# Mutating a nanobody against tubulin-specific chaperone A

The starting design was a 125-residue nanobody (VHH) set against a largely helical, acidic surface of tubulin-specific chaperone A from *Trichonephila clavata*. All structures and binding effects described here were computed, and none was measured. Residues are numbered sequentially along each chain, without antibody numbering conventions.

Target sequence: MSKEILVVLNRKRGSVKTQLTRIKDFINNPDEKDKIKLELKMDTLKSLRIKLSDIRNEYYEVVTKESDLEPLELEILDLEDDCEDIQSSSMEKFAELSQLL

Starting nanobody: QVQLVESGGGVVQPGRSLRLSCAASGSTSSIYRMGWYRQAPGKQRELVASIRIERGRTNYADSVKGRFTISRDNSKNTMYLQMNSLKPEDTAVYYCYARTGSFLDGPPGEVQDYWGQGTQVTVSS

Predicted starting complex, target first:
């Protein structure tokens, strides 16, 4: 039971990581200038941050050993930091694209 | 491959300050995150503070925000935790940690965690 829940949680975490990488690549692509696509990516980022919080809470409910929990906490922290960096970069790109007329 | 040595713990009265140090040695070039956990008697170990090496982004537990400051001296491979306005609730063994490898931008799966042996901080009236 607990191991099956952990497999699902690990897959959810991996999906969040993959989606963050795609958003980062979109923001860092200087040829990508579609403001509507950027707004959709920023909305996806909001959803991913909520998913990370839910994943964190479920890990705390399932993982009982400190040695198993700490690596998961650190990975979630890495992803949350990446969310903050991506949020800052997306706001900068949004401002740049908003100046184009 | 990475060794972490903590120092700076001790016994202090409430309201006083301590500065913890964590010296990293060995294969330190792949360290991308460092930080502090603490464990009080009868409680689970908790994350206190962390710093992302490349961009310097810091993160703090709510219970220590505004009182503790994590920093790093790039020239010495040393991380610090400045602990101000100490409270009895801060009494714990403090553990330095380091995380190595590649995250987000590399192949999956090669992150490694390293831990120090801990330093005792006791805040008593």
């Amino acid at each position: 039971m607990s191991k099956e829940i952990l497999v699902v949680l690990n897959r959810k975490r991996g999906s969040v990581k993959t989606q963050l990488t795609r958003i980062k690549d979109f923001i860092n692509n200087p040829d990508e200038k579609d403001k509507i696509k950027l707004e959709l990516k920023m909305d996806t980022l909001k959803s991913l941050r909520i998913k990370l919080s839910d994943i964190r809470n479920e890990y705390y409910e399932v993982v009982t050993k400190e040695s198993d929990l700490e690596p998961l906490e650190l990975e979630i922290l890495d992803l949350e930091d990446d969310c903050e960096d991506i949020q800052s970069s997306s706001m900068e790109k949004f401002a740049e694209l908003s100046q184009l007329l | 491959q990475v060794q972490l040595v903590e120092s700076g713990g001790g016994v202090v009265q409430p309201g006083r300050s301590l500065r913890l140090s964590c010296a990293a040695s060995g294969s330190t070039s792949s360290i991308y995150r460092m930080g502090w956990y603490r464990q009080a008697p009868g409680k689970q170990r908790e994350l206190v503070a962390s710093i992302r090496i490349e961009r310097g982004r810091t993160n703090y537990a709510d219970s220590v925000k505004g009182r503790f400051t994590i920093s790093r001296d790039n020239s010495k491979n040393t991380m610090y935790l400045q602990m101000n306005s100490l409270k009895p609730e801060d009494t714990a063994v403090y553990y330095c940690y380091a995380r190595t490898g590649s995250f987000l931008d590399g192949p999956p799966g090669e992150v490694q965690d390293y831990w120090g042996q801990g330093t005792q901080v006791t805040v008593s009236s």

The binder's Arg33, Arg45, Arg52, Arg57 and Arg99 formed salt bridges along the target's acidic stretch from Glu70 to Asp85. Its framework residues Tyr37 and Trp115 lay against target Glu70, while Phe103 and Leu104 in CDR3 reached target Lys17. Each candidate was made from the working design, the best so far, and compared with it. Mutated residues always belong to the binder, and their contact partners to the target.

## Candidate 1: Arg57His, Gly106Ser and Val111Ile

Arg57 in CDR2 lay against Asp81 and Glu84 and paired with Asp85, while Gly106 and Val111 in CDR3 had no steady partners. Carrying these mutations, the binder was predicted to interact more weakly with the target. No reliable pose emerged, leaving the cause unclear.

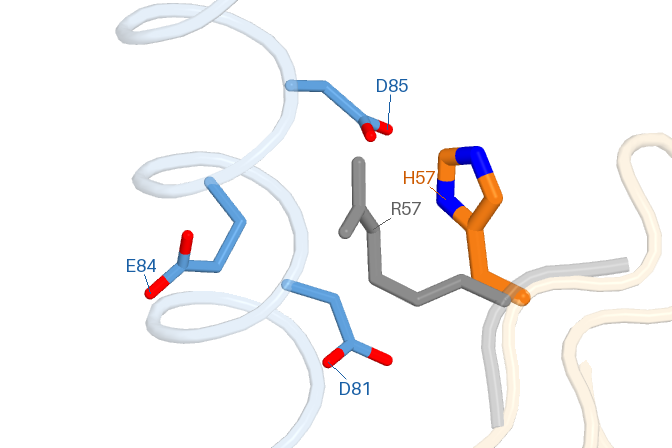
Arg57His overlaid on the earlier pose near Asp81, Glu84 and Asp85, with the old side chain gray, the new orange and target residues blue. The close-ups each come from a single predicted structure, whose polar contacts are dashed; the discussion ignores those that don't recur across predictions.

## Candidate 2: Ser50Val and Phe103Ile

Ser50 in CDR2 grazed Leu77, and Phe103 rested against Lys17, Glu75, Asp78 and Leu79. Predicted recognition of the target was far poorer. The complex could not be modelled confidently, but isoleucine may have been unable to replace the broad aromatic face.

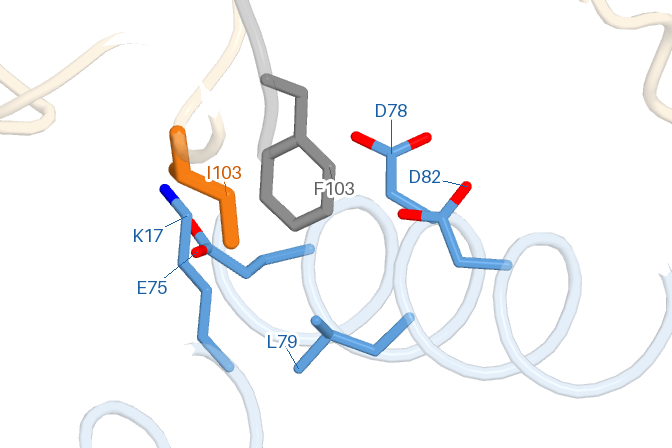
Phe103Ile overlaid on the earlier pose near target Lys17, Glu75, Asp78 and Leu79.

## Candidate 3: Arg55Lys and Arg99Tyr

Arg55 in CDR2 touched Asp85. Arg99 in CDR3 paired with Asp78 and hydrogen-bonded to the backbone of Pro71 and Leu74. The mutations rendered the binder much less sticky in the prediction. Its placement was uncertain, though losing the charge at 99 was a plausible cause.

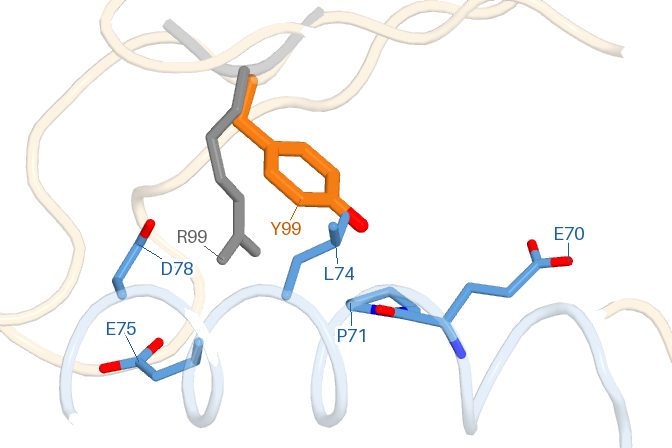
Arg99Tyr overlaid on the earlier pose near target Pro71, Leu74 and Asp78.

## Candidate 4: Arg57His, Tyr97Phe and Asp113Leu

Arg57 paired with Asp85. In CDR3, Tyr97 rested on Leu74, and Asp113 brushed Pro71 and Leu74. The interface was predicted to bind better, and this became the working design.

His57 hydrogen-bonded to Glu84 and Asp85, while Phe97 and Leu113 both packed against Leu74. Replacing a carboxylate with leucine probably suited this hydrophobic spot on an acidic helix, although no mutation was tested alone.

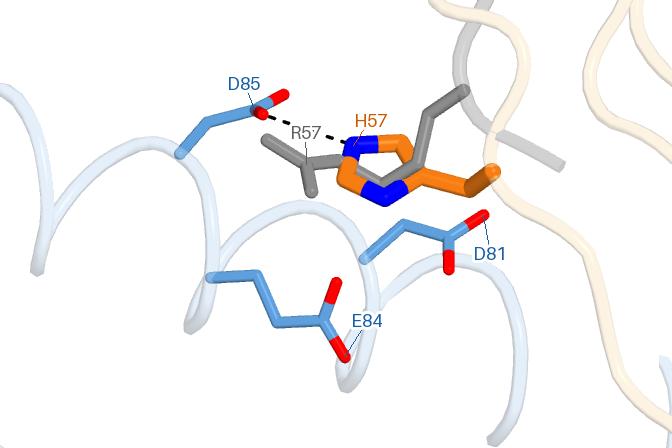
Arg57His beside target Asp81, Glu84 and Asp85.

## Candidate 5: Arg55Gly and Asn59His

In CDR2, Arg55 now formed a salt bridge with Asp85, and Asn59 lay against Leu77. The predicted interaction was stronger, and both mutations were carried forward. Gly55 had no steady partner, and His59 kept the Leu77 contact. Glycine may have eased the loop's turn, or the imidazole may have covered leucine better.

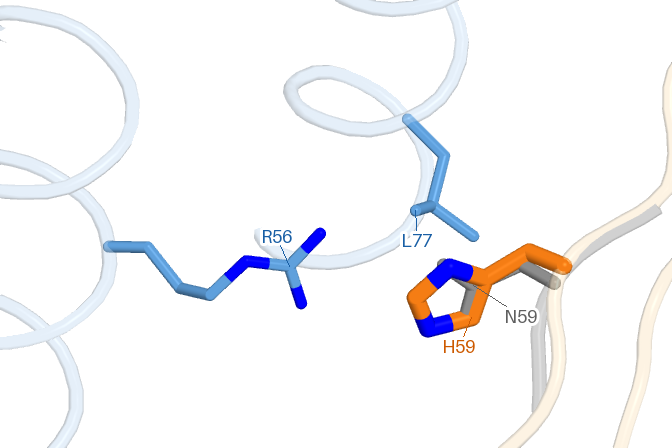
Asn59His near target Arg56 and Leu77.

## Candidate 6: His59Val and Phe103His

His59 touched Leu77, while Phe103 lay across Lys17, Glu75, Asp78 and Leu79. Modelled recognition was much poorer. Val59 still reached Leu77, but His103 exchanged the phenylalanine's packing for a hydrogen bond to Asp82, probably a poor trade.

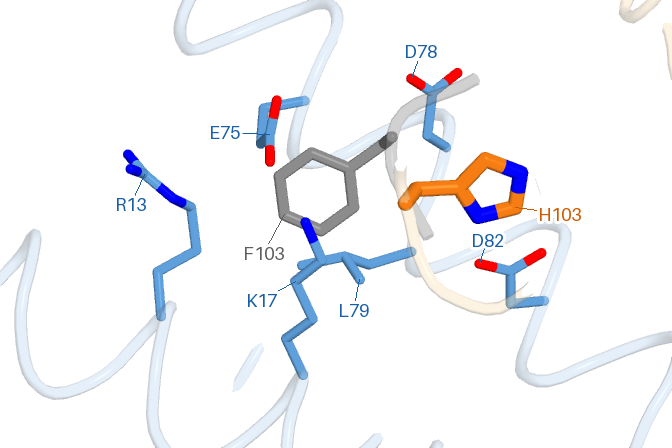
Phe103His near target Lys17, Glu75, Asp78, Leu79 and Asp82.

## Candidate 7: Thr28Val

Thr28 in CDR1 had no stable contact with the target. The mutation left the binder about as sticky as before in the prediction and was not retained. Valine also stayed clear of the interface, which probably explained the indifference.

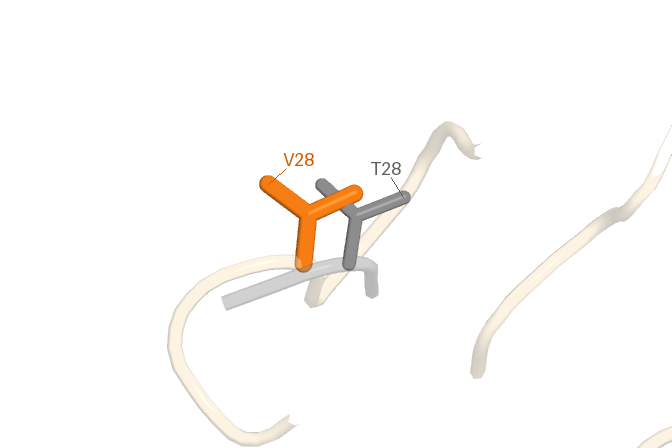
Thr28Val, with no target residue close enough to draw.

## Candidate 8: Arg33Lys

Arg33 in CDR1 rested on Leu77 and formed salt bridges with Asp78 and Asp81. The mutated interface was predicted to bind worse. Lysine kept the salt bridges but lost Leu77, and binder Phe103 left target Leu79. Charge alone thus seemed insufficient, with arginine's broad guanidinium group probably aiding packing.

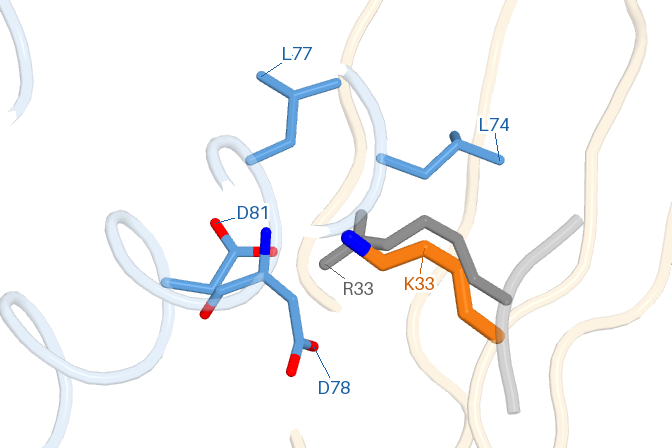
Arg33Lys near target Leu77, Asp78 and Asp81.

## Candidate 9: Arg33Ile and Phe103Leu

Arg33 engaged Leu77, Asp78 and Asp81, and Phe103 spanned Lys17, Glu75, Asp78 and Leu79. With both replaced, the computed interaction was far weaker. No dependable pose was found, and losing either the charge or the ring could have been responsible.

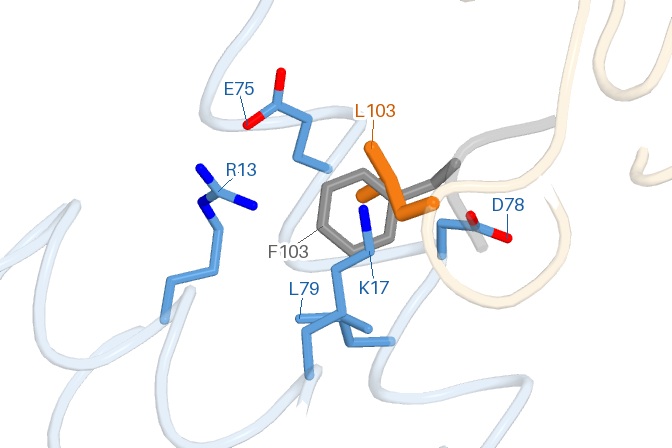
Phe103Leu with target Lys17, Glu75, Asp78 and Leu79.

## Candidate 10: His59Asn and Phe97Tyr

These mutations restored starting residues where His59 met Leu77 and Phe97 met Leu74. Predicted recognition was far poorer. No trustworthy pose showed why, but the result suggested that at least one of the earlier substitutions mattered.

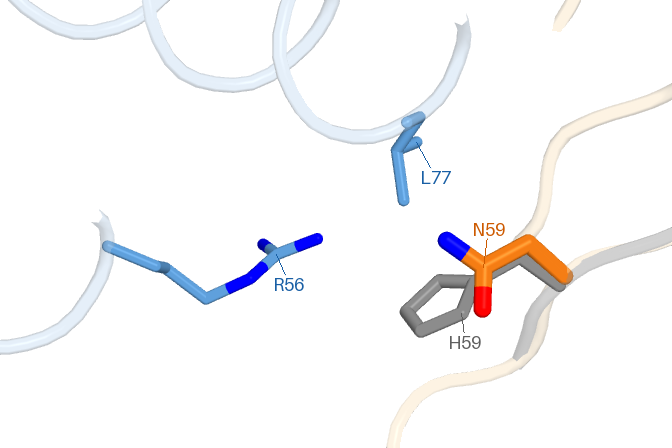
His59Asn overlaid on the earlier pose near target Arg56 and Leu77.

## Candidate 11: His59Ile, Phe103Trp and Leu113Lys

His59 contacted Leu77, Phe103 the patch around Lys17 and Leu79, and Leu113 the side of Leu74. The mutations made the binder far less sticky in the prediction. Its pose was unresolved, so crowding by tryptophan and a charge beside Leu74 remained only possible explanations.

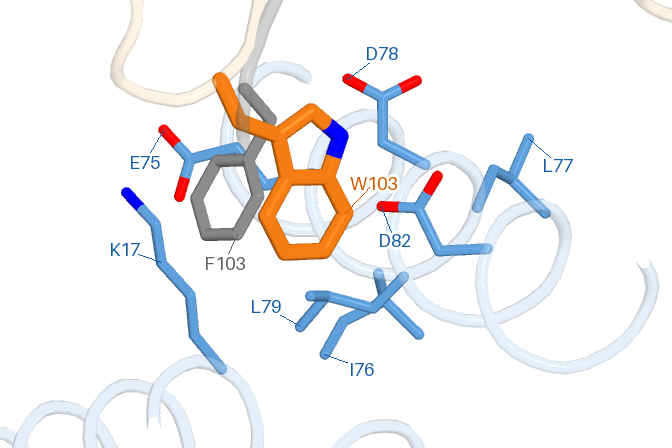
Phe103Trp overlaid on the earlier pose near target Lys17, Glu75, Asp78 and Leu79.

## Candidate 12: His57Arg and Gly106Ser

His57 hydrogen-bonded to Glu84 and Asp85, while Gly106 had no steady partner. The interface was predicted to bind about equally well, and the working design stood. Arg57 paired with Asp85, and Ser106 remained free. Binder Arg45 and Arg52 lost salt bridges to Glu70 and Asp82, apparently at little net cost.

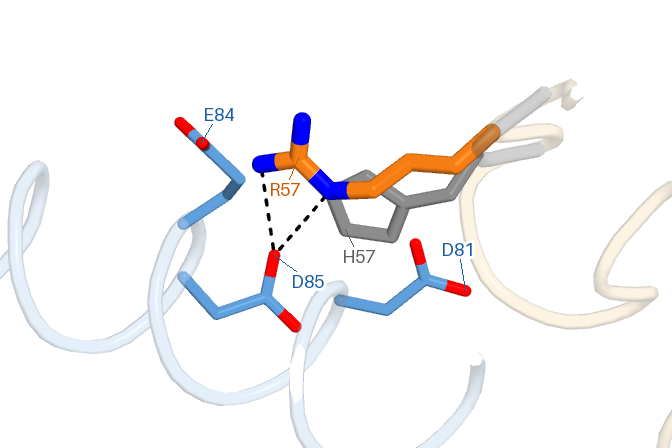
His57Arg beside target Asp81, Glu84 and Asp85.

## Candidate 13: Arg33Tyr and Leu104Gly

Arg33 paired with Asp78 and Asp81, and Leu104 leaned on Lys17 and Asp82. The variant's predicted interaction was much weaker. Tyr33 offered hydrogen bonds in place of salt bridges, and Gly104 scarcely reached Lys17. Binder Arg99 and Asp105 also lost their pairings with Asp78 and Lys24, suggesting a wider loosening of CDR3.

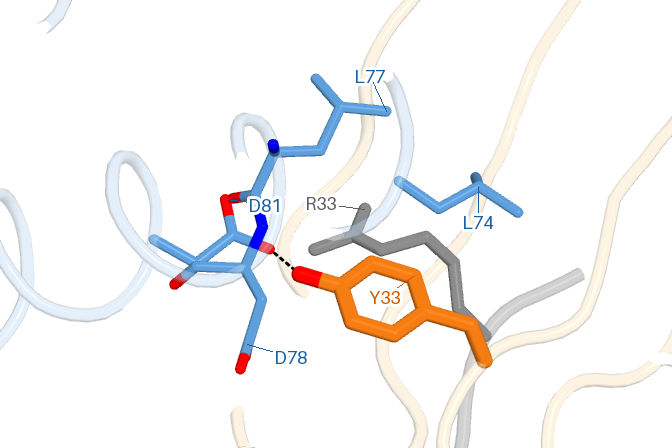
Arg33Tyr near target Leu77, Asp78 and Asp81.

## Candidate 14: His57Arg and Phe97Met

His57 touched Asp81, Glu84 and Asp85, and Phe97 covered Leu74. Predicted recognition was essentially intact, and neither mutation was kept. Arg57 again paired with Asp85, and Met97 packed on Leu74. Position 97 therefore appeared to accept a nonpolar side chain without a ring.

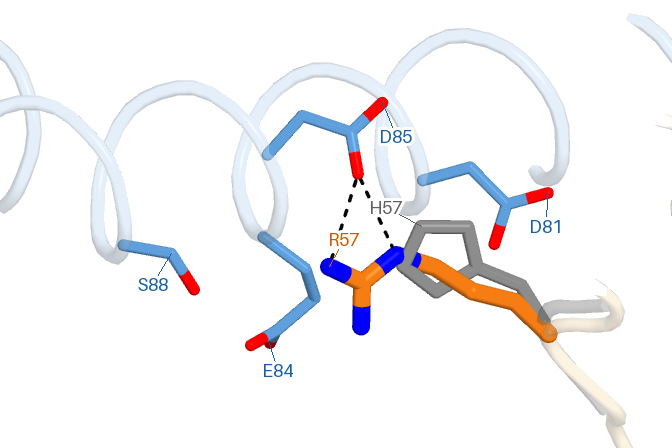
His57Arg near target Asp81, Glu84, Asp85 and Ser88.

## Candidate 15: Arg52Glu, His57Arg and Arg99Leu

Arg52 in CDR2 paired with Asp82 and Asp85, His57 bonded to Glu84 and Asp85, and Arg99 paired with Asp78. The mutations rendered the modelled binder less sticky. Glu52 placed a negative charge near Asp81 and Asp85, while Leu99 touched Leu74 but gave up the salt bridge. These changes were likelier causes than Arg57, which had been tolerated before.

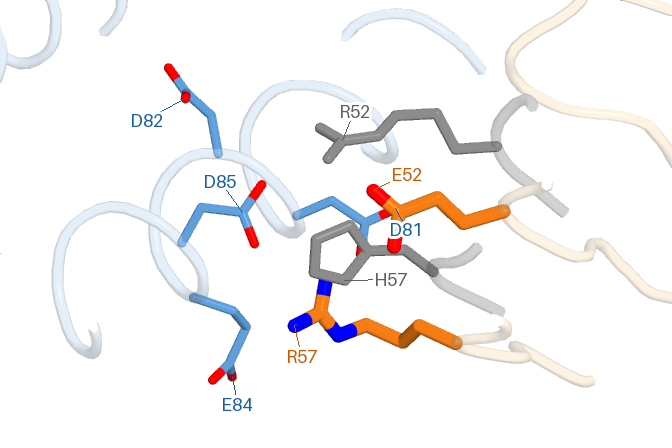
His57Arg and Arg52Glu near target Asp81, Asp82, Glu84 and Asp85.

## Candidate 16: Tyr32Asn and Val111Ile

Tyr32 in CDR1 lay against Asp78, and Val111 had no steady partner. The interface was predicted to bind better, making this the working design. Asn32 only grazed Asp78, and Ile111 brushed Glu75. Binder Arg52 gained a hydrogen bond to the Asp78 backbone, perhaps using room left by tyrosine, but other contacts disappeared and the cause was uncertain.

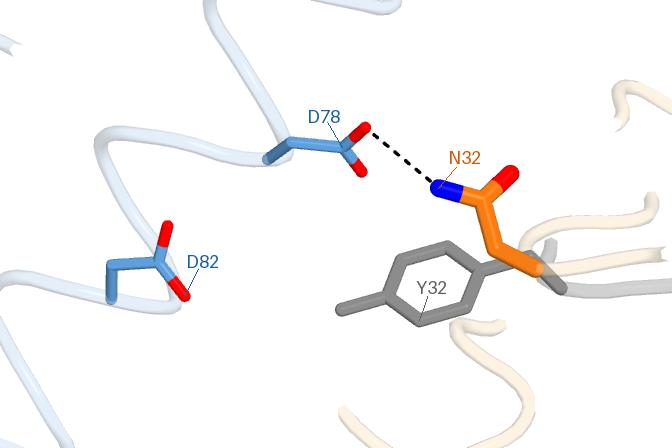
Tyr32Asn near target Asp78 and Asp82.

## Candidate 17: Arg33Asn, Ser50Gly and Leu104Ile

Arg33 held Leu77, Asp78 and Asp81, Ser50 skimmed Leu77, and Leu104 rested on Lys17, Leu20 and Asp82. The computed interaction was far weaker. Asn33 made no salt bridges, Gly50 lost contact, and Ile104 touched its neighbors only lightly. The result fitted a need for arginine at 33 without isolating it.

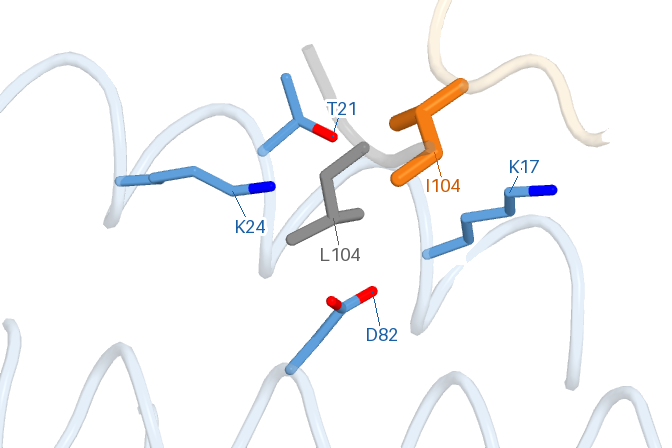
Leu104Ile near target Lys17, Thr21, Lys24 and Asp82, with the old binder overlaid on the new pose.

## Candidate 18: His57Arg and His59Asn

His57 bonded to Glu84 and Asp85, while His59 touched Leu77 and now hydrogen-bonded to Asp81. Predicted recognition was poorer. Arg57 paired with Asp85, and Asn59 kept Leu77 but lost the bond to Asp81. Given the earlier tolerance of Arg57, position 59 was the likelier cause.

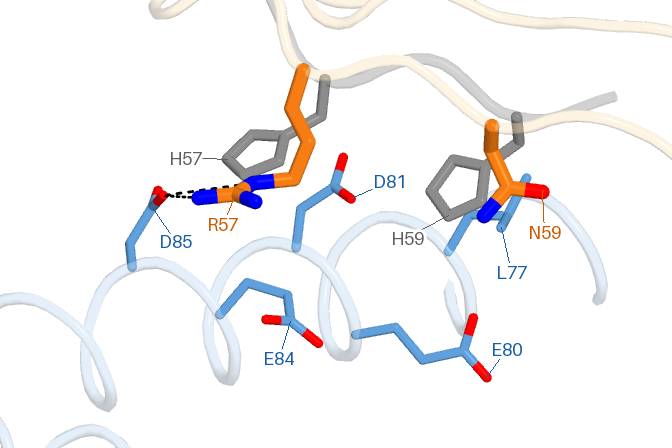
His57Arg and His59Asn near target Leu77, Asp81, Glu84 and Asp85.

## Candidate 19: Ile111Tyr

Ile111 made only slight contact with Glu75. The mutation rendered the binder stickier in the prediction and was retained. Tyr111 merely brushed Pro71, but binder Arg99 gained a hydrogen bond to the Leu74 backbone, and binder Arg52 and His59 gained packing on Asp78 and Glu80. The benefit was probably indirect, perhaps through a reshaped CDR3.

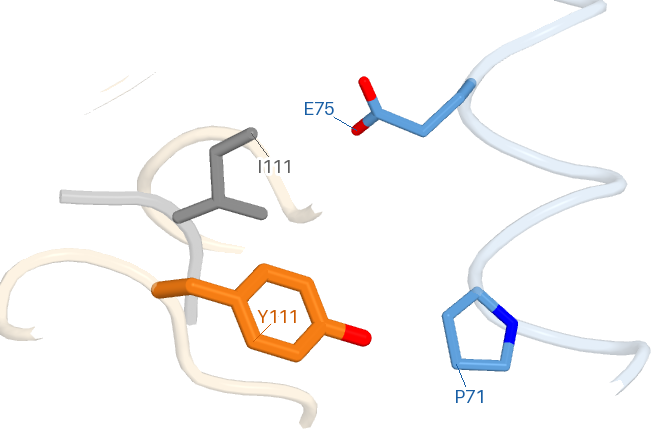
Ile111Tyr near target Pro71 and Glu75.

## The final design

Candidate 19 was the best overall, with a confidently modelled interface and far better predicted binding than the start. It carried Tyr32Asn, Arg55Gly, Arg57His, Asn59His, Tyr97Phe, Val111Tyr and Asp113Leu.

Final nanobody: QVQLVESGGGVVQPGRSLRLSCAASGSTSSINRMGWYRQAPGKQRELVASIRIEGGHTHYADSVKGRFTISRDNSKNTMYLQMNSLKPEDTAVYYCFARTGSFLDGPPGEYQLYWGQGTQVTVSS

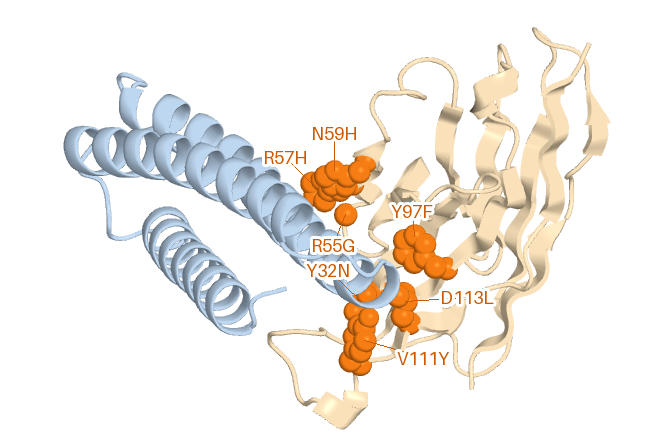
The final complex, with the target pale blue, the binder pale orange and side chains that differ from the start as orange spheres.

## What this target wants from a binder

The predictions favored arginine at binder positions 33, 52 and 99, facing target Glu75, Asp78, Asp81 and Asp82, although only position 33 was tested alone. Nonpolar side chains at 97 and 113 suited target Leu74, and histidine at 59 suited target Leu77 and Asp81. Position 57 accepted histidine or arginine, while the favored designs had small residues at 32 and 55 and tyrosine at 111.

The predictions also favored keeping binder Phe103 and Leu104, which finally lay against target Leu72 and Glu75. Every candidate replacing either fared far worse, though always with other mutations present. The changes to avoid, on this computed evidence, were removing those side chains, giving up the central arginines, even for lysine at 33, and pointing a carboxylate at the acidic helix.